Substitutions in a minibinder against a MarR/EmrR family regulator

Target, a MarR/EmrR family transcriptional regulator from Mycobacteriales: MRRERASAFDSAVHQPVRLSILAILAGGTEVDFRYLISELGLSDGNLGRHLTTLHEAGLIHLKEGYNGSRTRTWISLTPQGETAFKREAELLKPIIAAAEQL

Starting binder, 84 residues in four helices: MKKFSKLTKKILKFVYVITKLLKKHKDNPEEVAEELKKAAKKKGVKFDVDSPKFIDFLEDFLEDDDGENSPAFKKQKKKIEKAL

The site included a largely nonpolar stretch of the target around P16, L19 and A23, its C-terminal residues from F85 to L102, and a more polar region from S38 to H50. All structures and binding effects described here were computed, and none was measured. Each variant was made from and compared with the parent sequence, meaning the best design up to that point.

The first variant combined A72Q and K77L in binder helix 4, where neither original residue had a lasting contact with the target. The pair was predicted to improve binding and was carried forward. Q72 lay against target G41, L77 grazed target S20, and binder F73 gained contact with target P16. Helix 4 may have settled closer to the target, but the contributions of the two substitutions could not be separated.

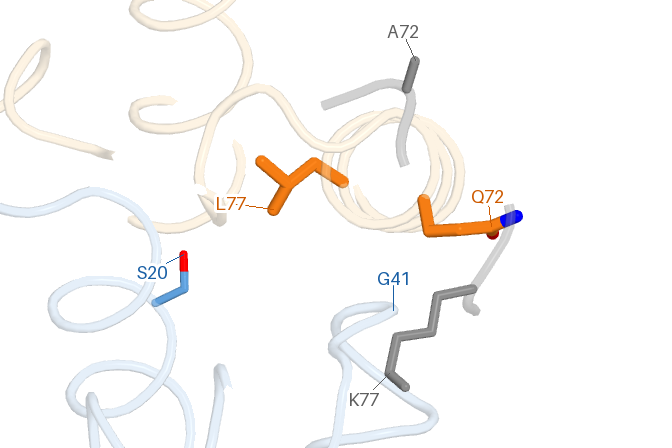
A72Q and K77L near target S20 and G41, with the old binder overlaid on the new pose; old side chains are gray, new ones orange and target residues blue. Here and below, any dashes link polar atoms that lie close in one sampled model; some don't hold up in repeat predictions, and the text doesn't count them.

L36I changed a helix 2 leucine that rested against target A98 and A99. The variant ranked about level with the parent sequence and was not kept. Isoleucine only brushed target A98, which suggested that a close fit here mattered little.

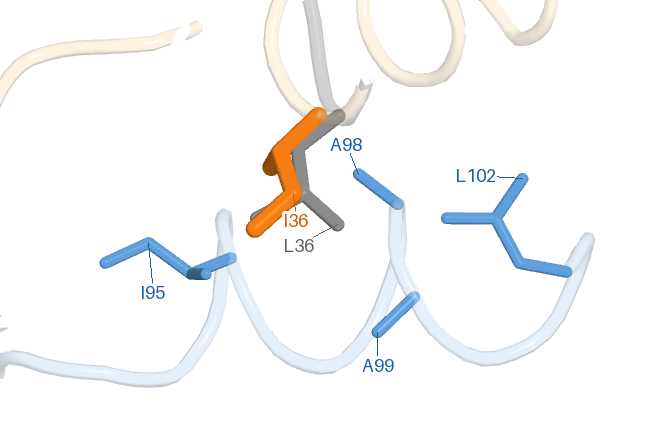
L36I with target I95, A98, A99 and L102.

N69D replaced a helix 4 asparagine that had no consistent partner on the target. The modelled interface improved, and D69 joined the parent sequence. The aspartate lay against target L42, S43 and N46, forming hydrogen bonds with S43, including its backbone, and with N46. Binder D64 also gained a backbone hydrogen bond to target Q15. A carboxylate accepts hydrogen bonds more strongly than an amide, which probably suited this cluster of donors.

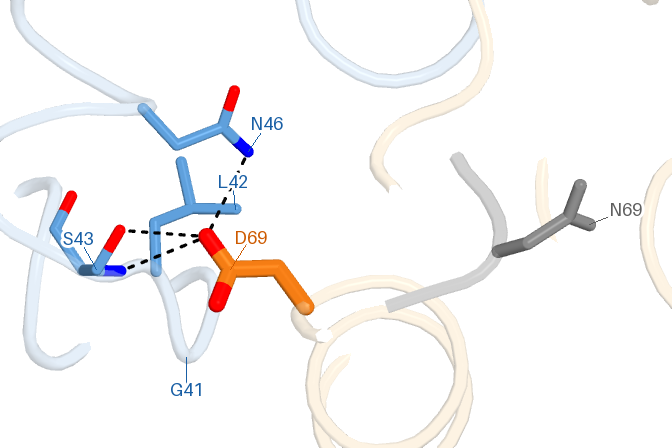
N69D with target G41, L42, S43 and N46, the old binder overlaid on the new pose.

F73Y added a hydroxyl to a helix 4 ring that sat among target P16, V17, S20, L40 and L42. The variant ranked far lower and was discarded. Tyrosine formed hydrogen bonds to target S20 and the backbone of P16 and V17, but lost contact with L40, while binder D64 lost its links to target Q15 and R49. The new bonds apparently did not repay the cost of fitting a longer, more polar group into a mostly nonpolar pocket.

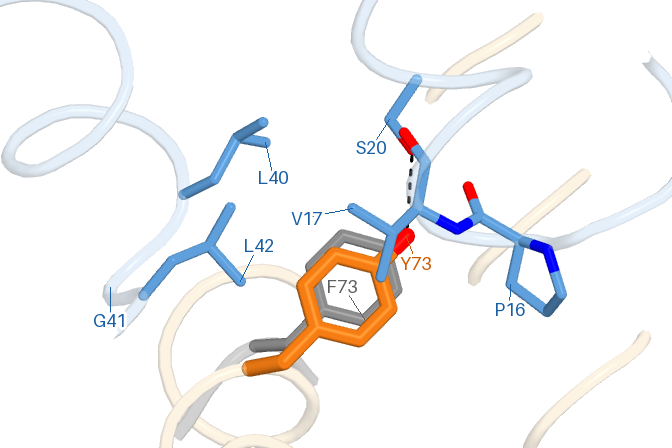
F73Y with target P16, V17, S20, L40, G41 and L42.

In helix 2, A39G removed the methyl group that touched target L102. Predicted binding was essentially unchanged, and alanine stayed. Glycine made only glancing contact with target A98, Q101 and L102, while binder E35 came against L102, so the methyl seemed dispensable.

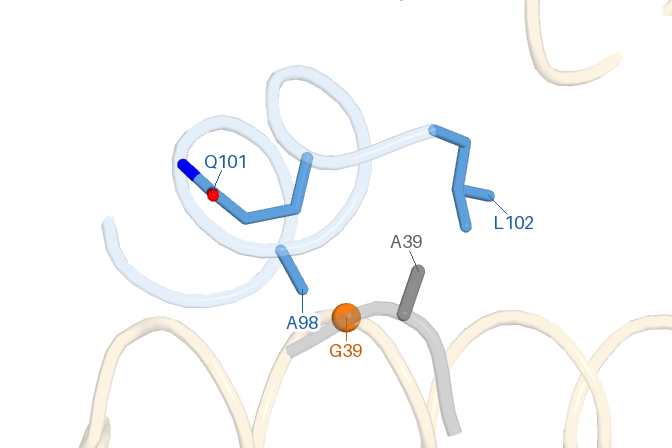
A39G with target A98, Q101 and L102.

D69A took away the binder carboxylate that bonded to target S43 and N46. This was computed to be unfavorable, and D69 was retained. Alanine did not engage the target, and binder D64 lost its bond to target Q15 and its salt bridge with R18. The aspartate may therefore have helped position the preceding loop as well.

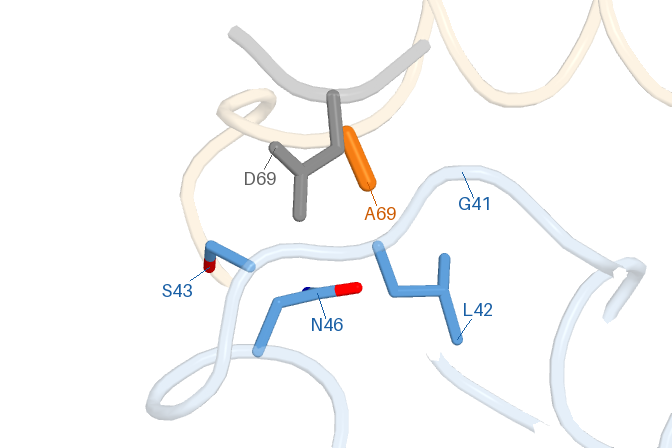
D69A with target G41, L42, S43 and N46.

A39N put a polar side chain in place of the binder alanine beside target L102. The modelled interface neither improved nor deteriorated appreciably, so the parent sequence stood. Asparagine kept the L102 contact and bonded to the backbone of target A98 and E100. Near the end of the target chain, such bonds may simply have replaced bonds to water.

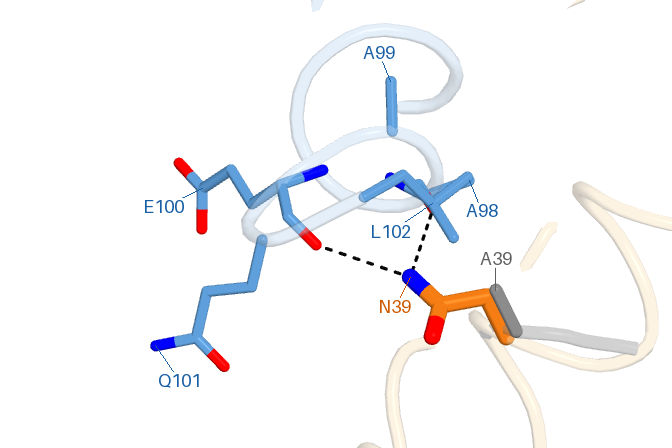
A39N with target A98, A99, E100, Q101 and L102.

Q76T shortened a helix 4 glutamine that lay along target E39 and L40 and hydrogen-bonded to the backbone of S38 and E39. The substitution was predicted to impair binding and was dropped. Threonine kept only the L40 contact, probably because it was too short to reach the backbone. Binder D66 also lost its hydrogen bonds to target Q15 and H50.

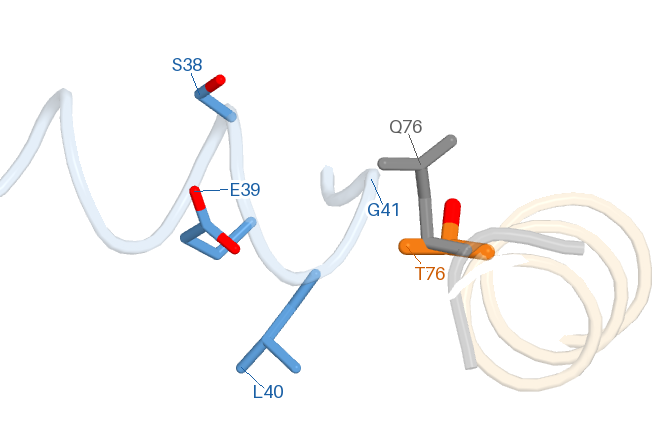
Q76T with target S38, E39, L40 and G41.

D69V exchanged the binder aspartate at target L42, S43 and N46 for a branched, nonpolar residue. It ranked worse than the parent sequence and was not adopted. Valine touched target P16 instead, and binder D64 and D66 lost their bonds to target Q15. A nonpolar contact apparently could not stand in for the carboxylate's hydrogen bonds.

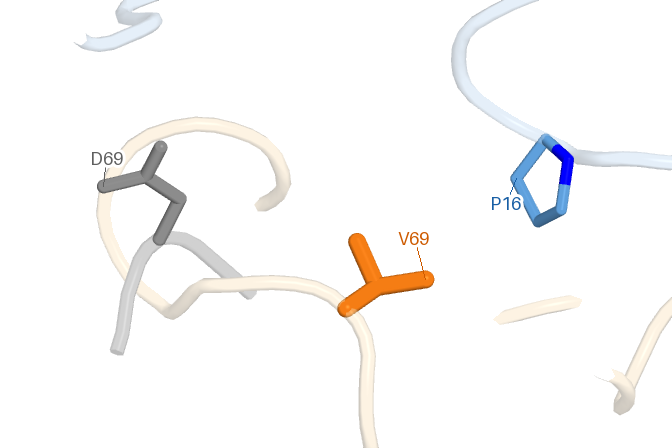
D69V with target P16, the old binder overlaid on the new pose.

F14Y altered a helix 1 ring that contacted target L92, I95, I96 and A99. The modelled interface deteriorated, and phenylalanine was kept. Tyrosine still met target L92, I95 and I96 but traded A99 for L19. Its hydroxyl found no hydrogen-bond partner on the target and was probably a poor match for this hydrophobic surface.

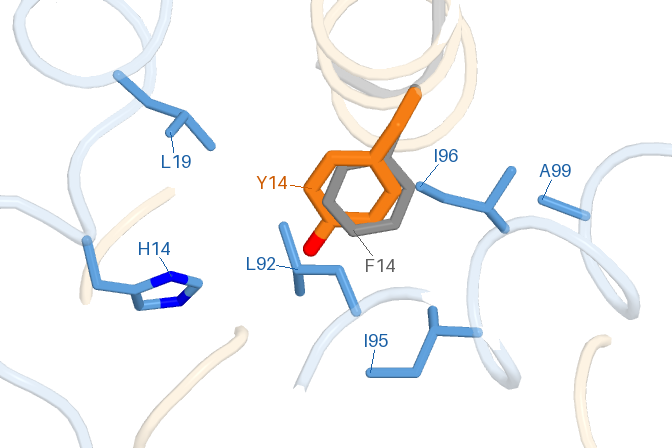
F14Y with target H14, L19, L92, I95, I96 and A99.

K13Q and D69Y were made together, changing a helix 1 lysine that grazed target E100 and the aspartate bonded to target S43 and N46. The combination ranked lower, and neither was kept. Q13 remained in marginal contact with E100, whereas Y69 had no stable partner and binder D64 lost its links to target Q15 and R49. Loss of the aspartate was the likelier cause given the earlier variants, although K13Q was not tested alone.

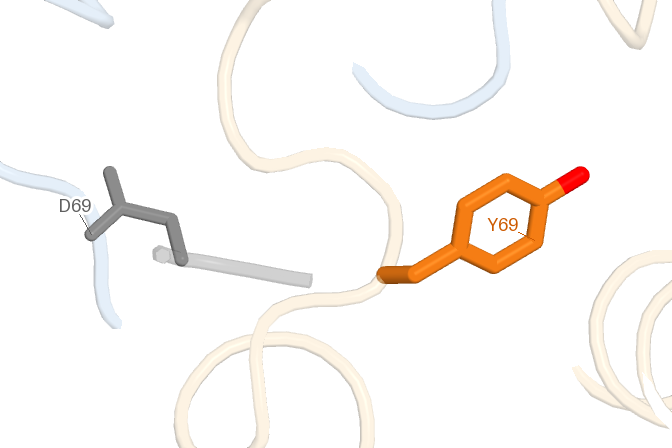
D69Y, with no target residue close enough to be drawn.

K13S trimmed the same binder lysine at the edge of target E100. It was computed to be about neutral and was not carried forward. Serine did not reach the target, which implied that the lysine's fleeting contact had contributed little.

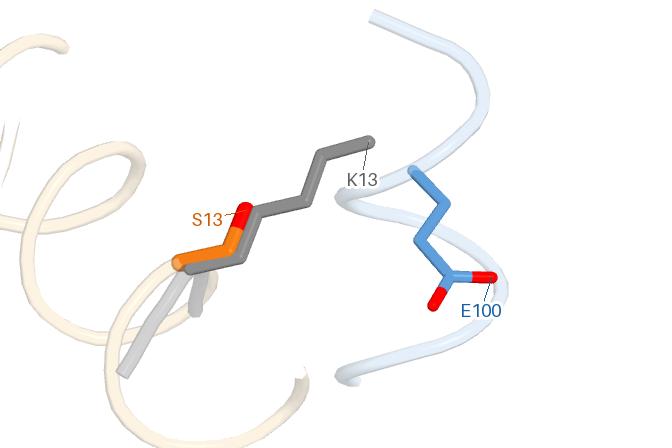
K13S with target E100.

F61W was paired with D69N. Binder F61, in helix 3, had covered target H14, Q15, P16 and L19 and shared a backbone-to-backbone hydrogen bond with H14, while D69 had bonded to target S43 and N46. Together they were predicted to impair binding, and both were rejected. Tryptophan lost the Q15 contact and the backbone bond, and asparagine again failed to engage the target. Undoing N69D could have explained the result by itself, so the effect of the larger ring remained uncertain.

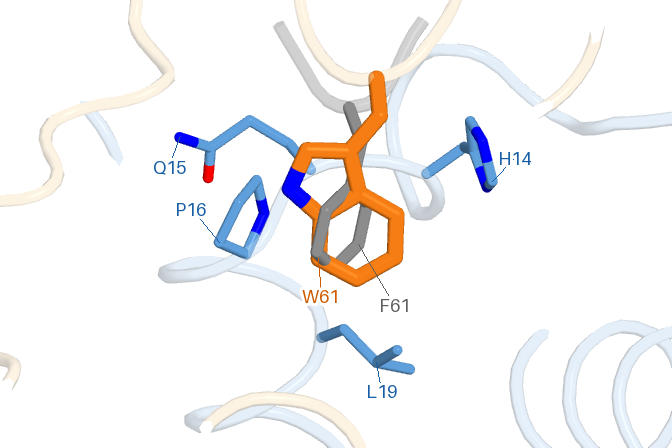
F61W with target H14, Q15, P16 and L19.

T8G removed a helix 1 side chain that touched target A23 and hydrogen-bonded to its backbone. The variant ranked higher and became the parent sequence. Glycine only skimmed target A23 and F85, but binder L12 gained contact with target A23 and I24, and binder L7 with target K86. Although glycine usually destabilizes a helix, the space it freed may have let this one sit closer to the target.

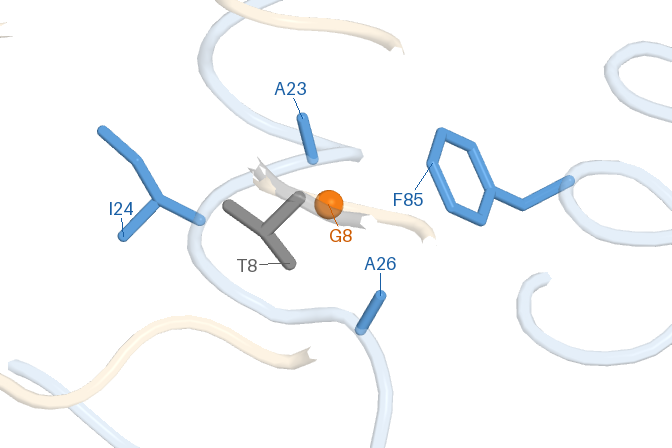
T8G with target A23, I24, A26 and F85.

F73M put a flexible chain in place of the binder ring among target P16, V17, S20, L40 and L42. The change was computed to be unfavorable, and F73 remained. Methionine touched only target V17, and binder V15 and T19 lost contact with target P16. Taken with F73Y, this suggested that the pocket needed both the shape and the nonpolar character of phenylalanine.

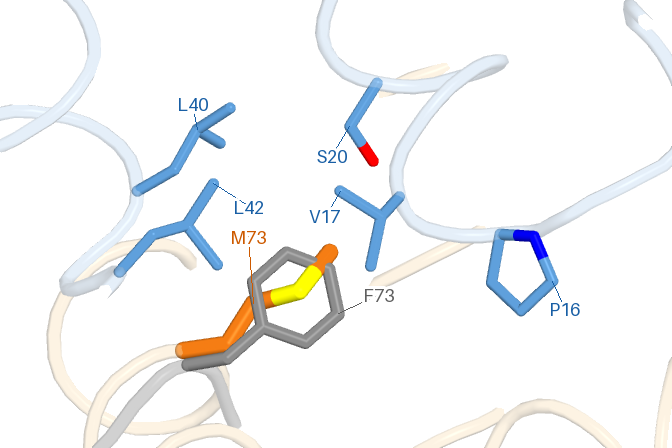
F73M with target P16, V17, S20, L40 and L42.

K10E reversed the charge of a helix 1 residue in light contact with target I96 and E100. The ranking hardly moved, and lysine stayed. Glutamate brushed only I96. The salt bridge from binder K10 to target E100 in the starting design had already faded in the parent sequence, so there was probably little to lose.

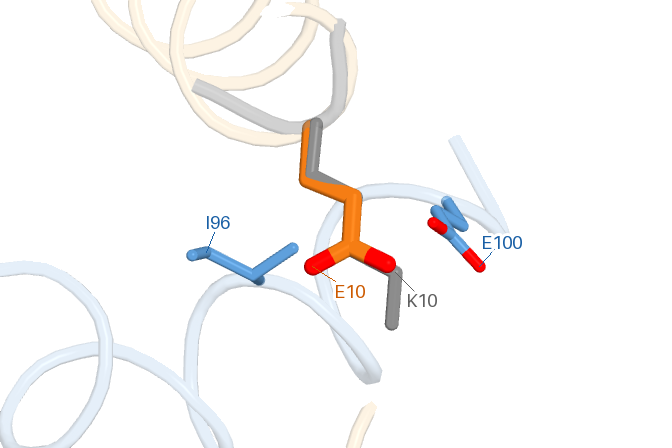
K10E with target I96 and E100.

K2P replaced a lysine near the binder's N-terminus that leaned on target T29 and Y35. Predicted binding stayed about the same, and the substitution was not kept. Proline made no persistent contact with the target, so those peripheral interactions appeared to count for little.

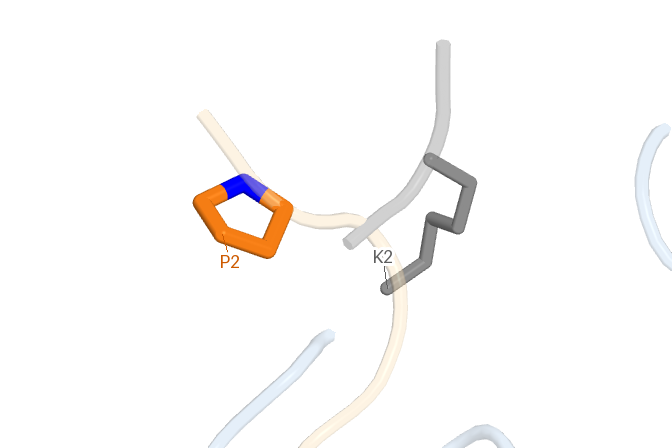
K2P, the old binder overlaid on the new pose, with no target residue close enough to be drawn.

The best design overall carried T8G, N69D, A72Q and K77L. It ranked far higher than the starting binder, and its interface was predicted with confidence.

Final binder: MKKFSKLGKKILKFVYVITKLLKKHKDNPEEVAEELKKAAKKKGVKFDVDSPKFIDFLEDFLEDDDGEDSPQFKKQLKKIEKAL

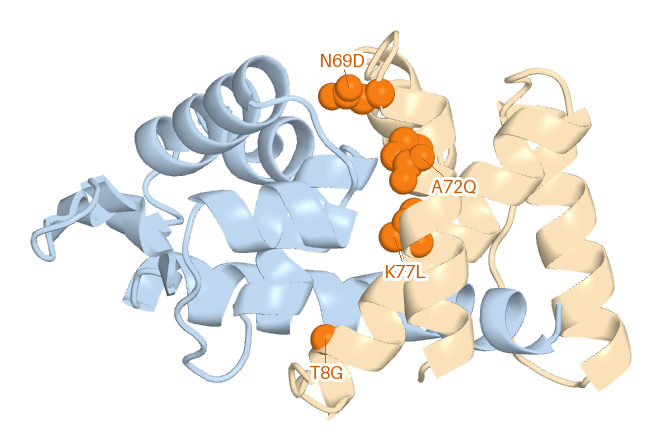
The final complex, with the target in pale blue, the binder in pale orange and side chains that differ from the start as orange spheres.

Overall, the predictions favored a nonpolar core bordered by well-placed polar groups. Phenylalanine was preferred at binder position 73, in the pocket between target P16 and L42, and at position 14, against target I95, I96 and A99. Binder L7, I11, L12 and F61 extended this core in the model but were not varied individually. On the polar side, the predictions favored aspartate at binder position 69 for target S43 and N46, and the reach of glutamine at 76 for the backbone of target S38 and E39. Binder D64 and D66, also untested, formed modelled salt bridges with target R49, and D64 with R18 as well.

Glycine was favored over threonine at binder position 8, facing target A23, and Q72 and L77 were supported only as a pair. Binder positions 2, 10, 13, 36 and 39 tolerated the single substitutions tried, with no predicted gain. The changes to avoid, according to the predictions, were adding a hydroxyl to F14 or especially F73, giving up the ring at 73, shortening Q76 and losing the carboxylate at 69.